Scientist: What stands out on this site is a tryptophan on a target helix, a broad aromatic surface among lysines and acids. The target is a mosquito (Culicidae) acylphosphatase, and the binder is a nanobody. I number each chain sequentially as shown, not by an antibody scheme.
Target: MGVQDVQDHVPVQCDFEIFGQVQGCGFTKHCRDNCIALGIKGWVKNSKQGTIMGKMQGAKADVNKMVEWLSKTGSPGCKIDKAEFTNWGTLSRFAFTDFAIRF
Starting nanobody: QVQLVESGGGLVQAGASLRLSCAASGSISSVRINAIGWYRQAPGKQRELVAAINIGRGSTNYADSVKGRFTISRDRAKNMVYLQMNSLKPEDTAVYYCNFLYVGSYPLDNSWGQGTQVTVSS

The two are predicted to dock like this:
Amino acid sequence: MGVQDVQDHVPVQCDFEIFGQVQGCGFTKHCRDNCIALGIKGWVKNSKQGTIMGKMQGAKADVNKMVEWLSKTGSPGCKIDKAEFTNWGTLSRFAFTDFAIRF
Amino acid sequence: QVQLVESGGGLVQAGASLRLSCAASGSISSVRINAIGWYRQAPGKQRELVAAINIGRGSTNYADSVKGRFTISRDRAKNMVYLQMNSLKPEDTAVYYCNFLYVGSYPLDNSWGQGTQVTVSS
């Protein structure tokens, strides 16, 4: 196992906010399903400002797959104008046991 | 190409247990997937994900309505995924389906099997 392989498994976290025509198209449901598929913990919600926002905790490689999906693809029928990822950090312990849609 | 077939449903009394099985007909490793999930659909409702198990890490996640009562597990040697359902309630009555979960994709409408009926009587 090389150094790059170890880095791909490092637990990380970040916050995200997705701007555009992103509410009302199933974005939070698809986000939850994708995170479950990758073993990512955290939460997602529709914000009052019309964005999708949340927090992800998982292996670095898996979180990066979600960064790509949140930035470029999103749910069918949505239009992503911008995606922001902030508060990056490594973790020794996850703060969440599941991935949930919040209200 | 890998097929998933559900089994193990039945008619039971409230409080009973059932174990559902999801049999894969080929190598799951030959399919680019991230997880296998159990979904359910009650009459007149949308299909909902109730449990999932990550193929690589083995981590599990559950809908709030089933936490503490349902357990998803995998037998890699038998190529099986199970859903152990304890403390069953009439609200758990539904057709149960298993399907693959893919990052960046959505299950196609024609990807679902016939499912297995679970009926919980009071």

Colleague: The tryptophan is W69. In the starting model, the binder's Y106 in CDR3 reaches it, L101 in CDR3 sits against D33 and A37, and R57 in CDR2 forms a salt bridge with D62. Keep in mind that structures and outcomes alike are computed: a structure prediction model's view of the interface, not a laboratory assay, settles each result.

Scientist: Take L101E, in CDR3. The substitution would impair recognition of the target. True?

Colleague: True, recognition is predicted to be plainly impaired, so the starting design remains the parent. L101 lies against the target's D33 and A37, while the model finds no reliable placement for E101. The likely problem is a negative charge brought close to the acidic D33.

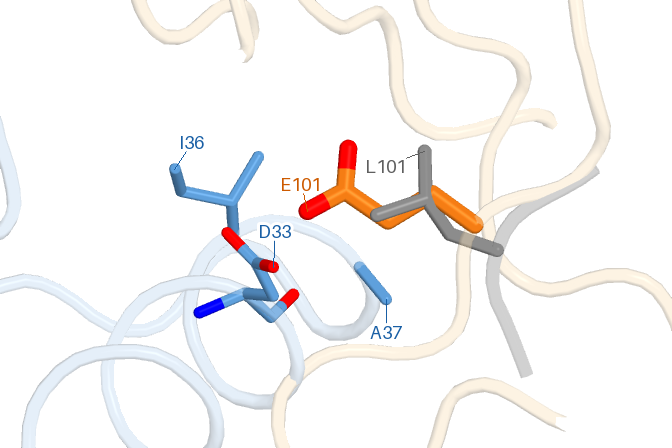
L101E laid onto the earlier pose, with the old side chain in gray, the new one in orange and the target's D33, I36 and A37 in blue. Throughout, dashed lines are the polar contacts of just the one model drawn; only those that persist from model to model count as bonds in the text.

Scientist: Is it true that Y102F, also in CDR3, would leave binding unaffected?

Colleague: Yes, predicted binding is essentially unchanged, and the parent stays. Y102 only grazes the target's N34, and F102 does the same. The lost hydroxyl probably had little to do here.

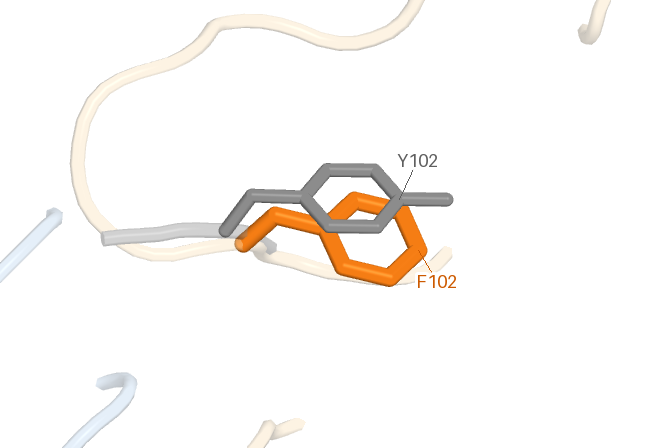
Close-up of Y102F, old side chain in gray and new one in orange.

Scientist: Could A52W in CDR2 and Y106D in CDR3, made together, give the binder a tighter hold?

Colleague: No, a looser hold is predicted, and the parent is kept. A52 lightly touches the target's I36. Y106 rests against H30, W69, S75 and P76, and hydrogen-bonds to W69 and to the backbone of G74. Neither new residue is placed with confidence. The added bulk of W52 or the loss of the aromatic ring at 106 could be responsible; the double mutant can't separate them.

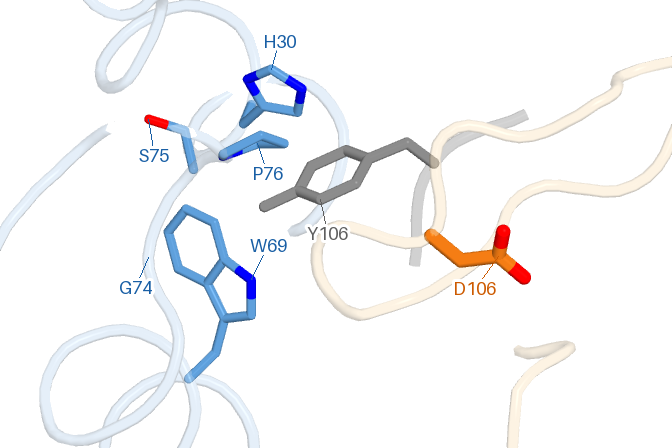
Close-up of Y106D beside the target's H30, W69, G74, S75 and P76.

Scientist: Another CDR3 pair: L101M with S105P would impair recognition. True?

Colleague: Not true; recognition is predicted to improve by a large margin, and this double mutant becomes the parent. M101 still sits against the target's A37 but no longer against D33. S105 had grazed the target's N34, and P105 makes no lasting contact. Y106 also gives up H30, P76 and its bond to the G74 backbone. The listed contacts get thinner, so they don't explain the gain, and the credit can't be divided between the two substitutions.

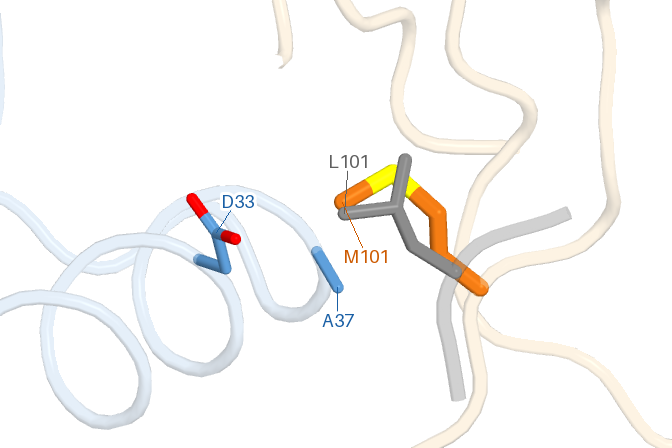
Close-up of L101M with the target's D33 and A37.

Scientist: Is it true that S59H, in CDR2, would leave binding unaffected?

Colleague: Yes, about the same binding is predicted, and the parent is unchanged. S59 skims the target's G39, and H59 settles against it more fully. Meanwhile, the salt bridge from R57 to D62 disappears. The gain and the loss may roughly cancel.

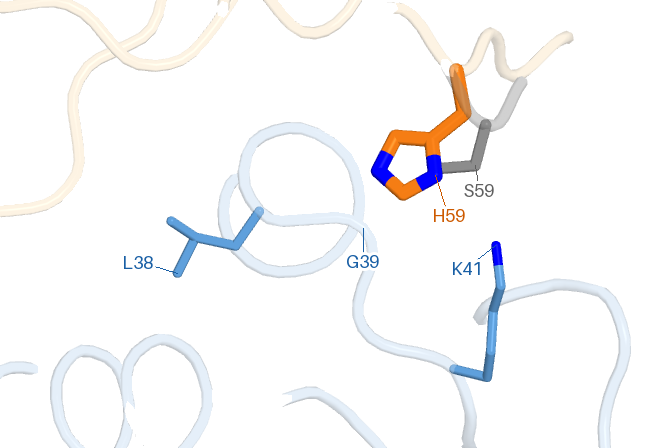
Close-up of S59H near the target's L38, G39 and K41.

Scientist: Could N61D in CDR2, combined with M101A in CDR3, tighten the hold?

Colleague: No, a much looser hold is predicted, so the parent stands. N61 lies against the target's I36 and M101 against A37; neither replacement gets a dependable position. A101 is too short to fill methionine's space, which may matter, but D61 adds a charge at the same time, so the blame stays shared.

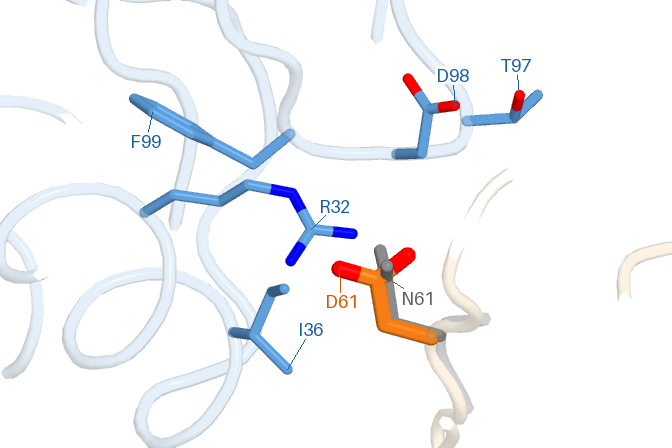
N61D laid onto the earlier pose, near the target's R32, I36, T97, D98 and F99.

Scientist: A subtle one in CDR2: I55V would impair recognition. True?

Colleague: Not true; recognition is predicted to improve, and I55V joins the parent. Neither I55 nor V55 holds a steady contact, yet the whole pose shifts. Framework residue Q46 now meets the target's K29, and L49 reaches A37 and forms a backbone hydrogen bond to D33. In exchange, the binder's N34 leaves L38, A35 leaves A37, and N54 loses its bond to the A37 backbone. Why removing one methylene does this, the contacts don't say.

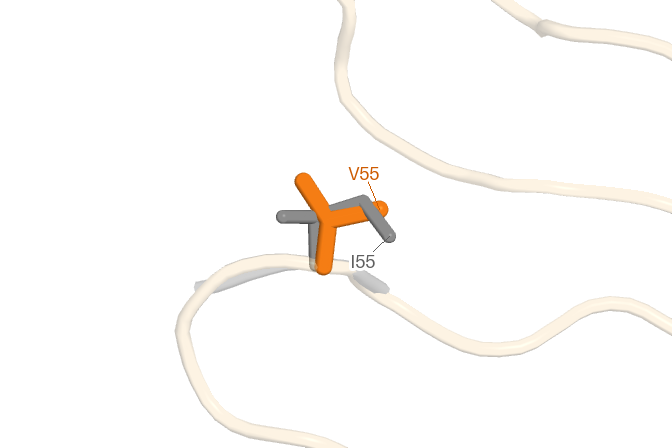
Close-up of I55V, with the old binder laid onto the new pose.

Scientist: Is it true that V103H, in CDR3, would leave binding unaffected?

Colleague: No, predicted binding drops sharply, and the parent stays. In the shifted pose V103 nestles among the target's N34, L38, K65, M66 and W69. H103 has no trustworthy placement. A polar ring is probably a poor substitute for a compact greasy side chain there.

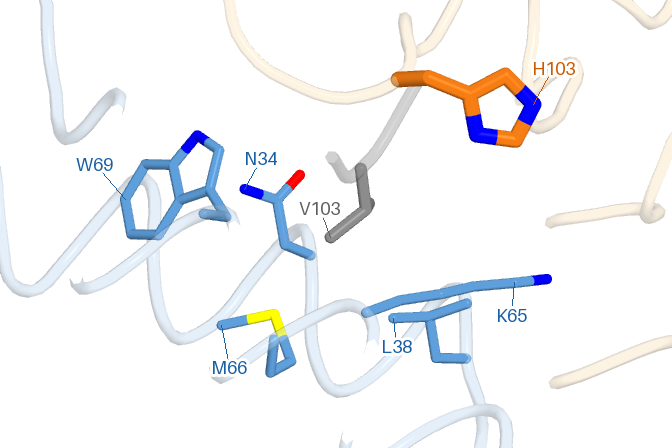
Close-up of V103H among the target's N34, L38, K65, M66 and W69.

Scientist: Could G104R, right beside it, give a tighter hold?

Colleague: No, a far looser hold is predicted, and the parent is retained. G104 forms a backbone hydrogen bond to the target's T73. R104 can't be placed confidently. Glycine has no side chain, so a long, charged one probably lacks room.

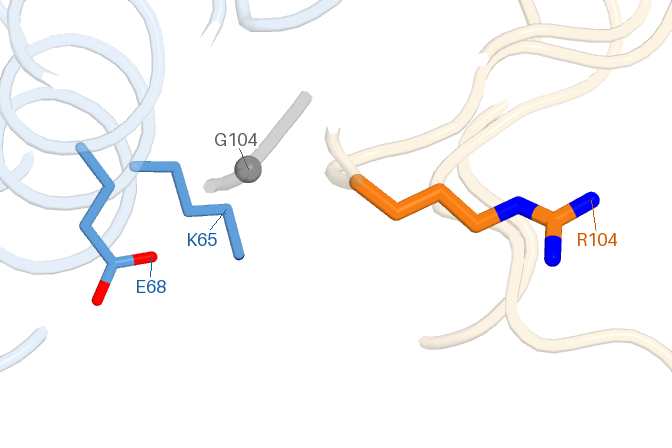
G104R laid onto the earlier pose, near the target's K65 and E68.

Scientist: Back to the tyrosine: Y106H would impair recognition. True?

Colleague: True, recognition is predicted to suffer, and the parent is unchanged. In this parent, Y106 makes a backbone hydrogen bond to T73, which H106 loses. The pose also shifts: the binder's N34 and A35 regain A37, and N34 regains L38, while Q46 and L49 lose the contacts that came with I55V. Histidine's smaller, more polar ring may not hold the loop the same way.

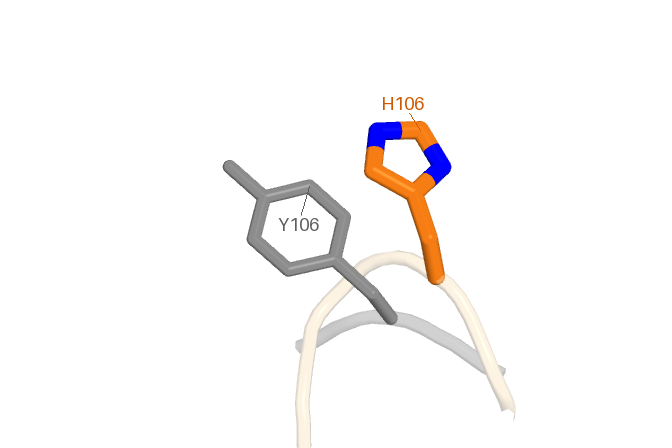
Close-up of Y106H, with the old binder laid onto the new pose.

Scientist: Is it true that R57E with N61S, both in CDR2, would leave binding unaffected?

Colleague: No, a steep drop in binding is predicted, and the parent stays. R57 pairs with the target's D62, though K65 is also close. N61 hydrogen-bonds to the A37 backbone and lies against A37 and G39. Neither new side chain is positioned reliably. E57 would set acid against acid at D62, a plausible cause, but N61S isn't tested separately.

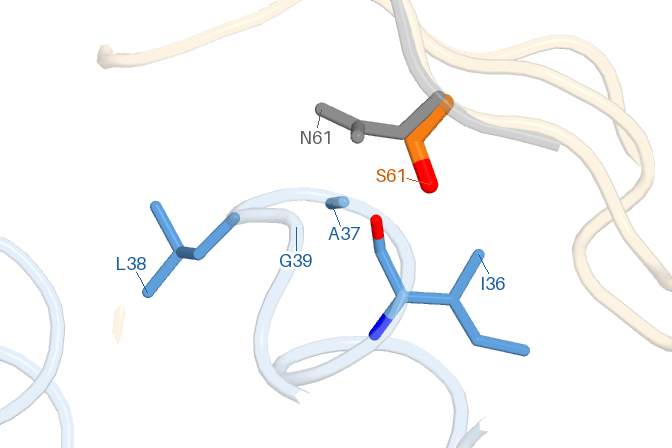
N61S laid onto the earlier pose, with the target's I36, A37, L38 and G39.

Scientist: Could R57L alone give a tighter hold?

Colleague: No, a much looser one is predicted, so the parent remains. L57 rests against the target's H9 but cannot keep the salt bridge with D62. N54 picks up a hydrogen bond to D62, and M101 reaches the target's N34 and L38, but V103 loses L38 and M66, and P105 loses a backbone bond to T73. Losing the positive charge is the likeliest reason.

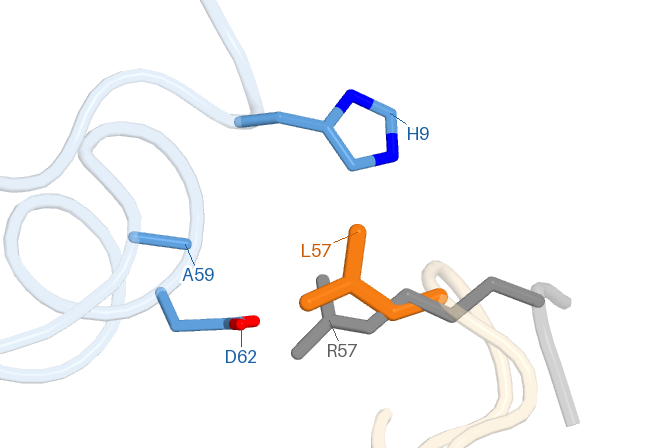
R57L near the target's H9, A59 and D62, with the old binder laid onto the new pose.

Scientist: A52T, in CDR2, would impair recognition. True?

Colleague: True, a severe loss of recognition is predicted, and the parent holds. A52 now sits against the target's A37, and T52 has no confident position. Even this modest increase in size and polarity may be too much.

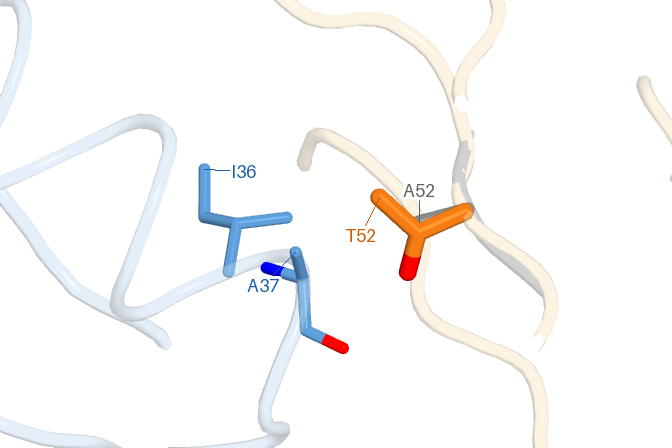
A52T laid onto the earlier pose, beside the target's I36 and A37.

Scientist: Is it true that G58N, in CDR2, would leave binding unaffected?

Colleague: No, binding is predicted to rise, and G58N joins the parent. Neither G58 nor N58 touches the target steadily. Nearby, N54 gains a hydrogen bond to D62, and R57 settles against H9 and is no longer close to K65. Those changes fit the gain, though how N58 brings them about isn't clear.

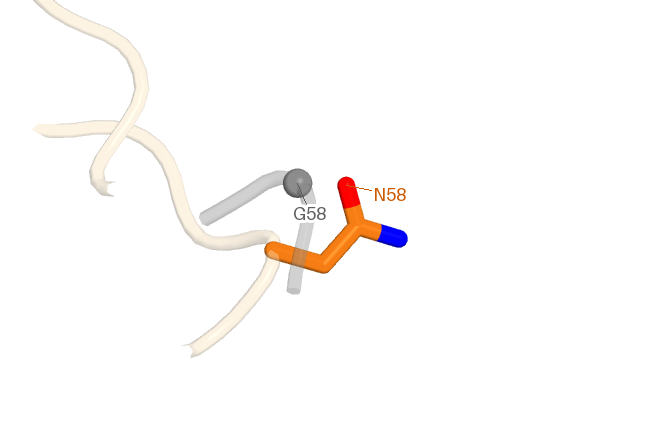
Close-up of G58N, old and new side chains together.

Scientist: Could R57K, which keeps the charge, give a tighter hold?

Colleague: No, a looser hold is predicted, and the parent stays. K57 keeps the salt bridge with D62 but loses H9. N54 gains a bond to the L38 backbone and M101 meets the target's N34, while E48 loses its salt bridge with R32, D64 leaves D98 and V103 leaves L38. Charge alone seems not to be enough; arginine's larger head group probably helps.

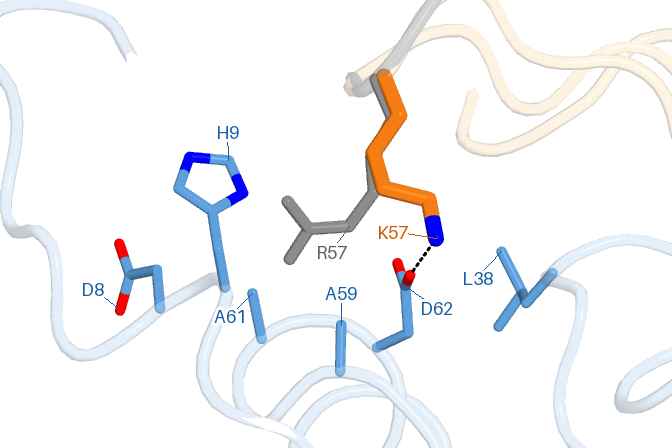
Close-up of R57K near the target's D8, H9, L38, A59, A61 and D62.

Scientist: N54F, in CDR2, would impair recognition. True?

Colleague: True, recognition is predicted to be badly impaired, and the parent stands. N54 lies against the target's L38 and hydrogen-bonds to D62. F54 has no side-chain group for that bond, and the model gives it no settled position.

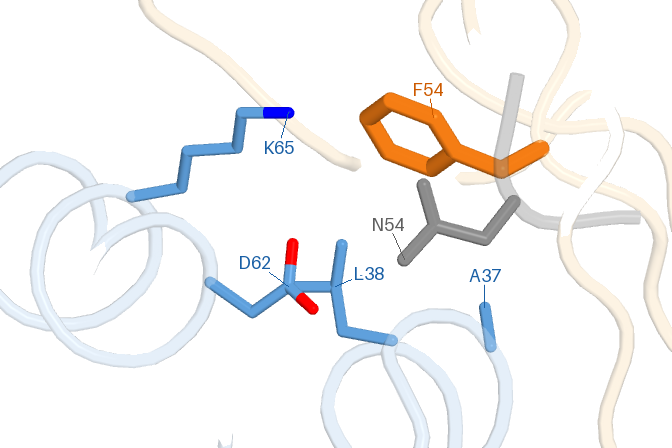
Close-up of N54F near the target's A37, L38, D62 and K65.

Scientist: Which design is best overall, then?

Colleague: The one carrying L101M, S105P, I55V and G58N, predicted to be far better than the start.
Best design: QVQLVESGGGLVQAGASLRLSCAASGSISSVRINAIGWYRQAPGKQRELVAAINVGRNSTNYADSVKGRFTISRDRAKNMVYLQMNSLKPEDTAVYYCNFMYVGPYPLDNSWGQGTQVTVSS

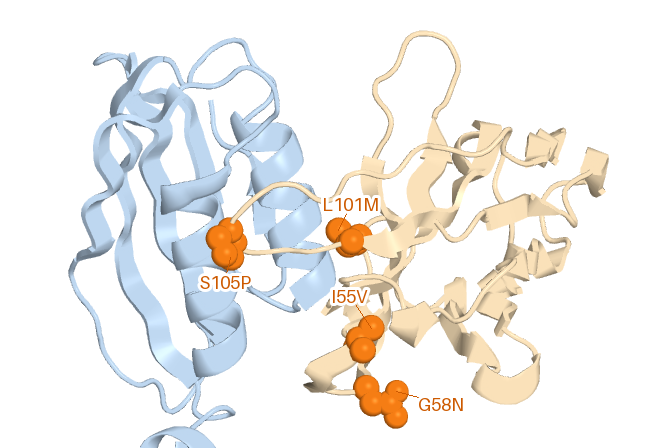
The whole complex, target in pale blue and binder in pale orange, with the side chains that differ from the start as orange spheres.

Scientist: So what does this target want from a binder?

Colleague: The predictions favor arginine at 57, where it can pair with D62 and lie against H9; lysine and leucine both do worse there. They favor asparagine at 54, bonding to D62, and small alanine at 52, against A37. In CDR3, they favor compact, greasy V103 among L38, M66 and W69, glycine at 104, and tyrosine at 106 over histidine. Position 101 seems to want a mid-sized greasy side chain: glutamate fails alone, alanine only as part of a pair, and methionine's advantage over leucine is never separated from S105P. N61 looks useful through the A37 backbone, but its replacements were only tried in pairs.

Scientist: And what should be avoided?

Colleague: Acids facing D33, and probably D62, plus extra bulk at 52 or 104. Positions 59 and 102 tolerate the one change tried at each. V55 and N58 are a reminder that residues without steady contacts can still matter, for reasons the model leaves open. Whether any of these designs really binds remains unknown.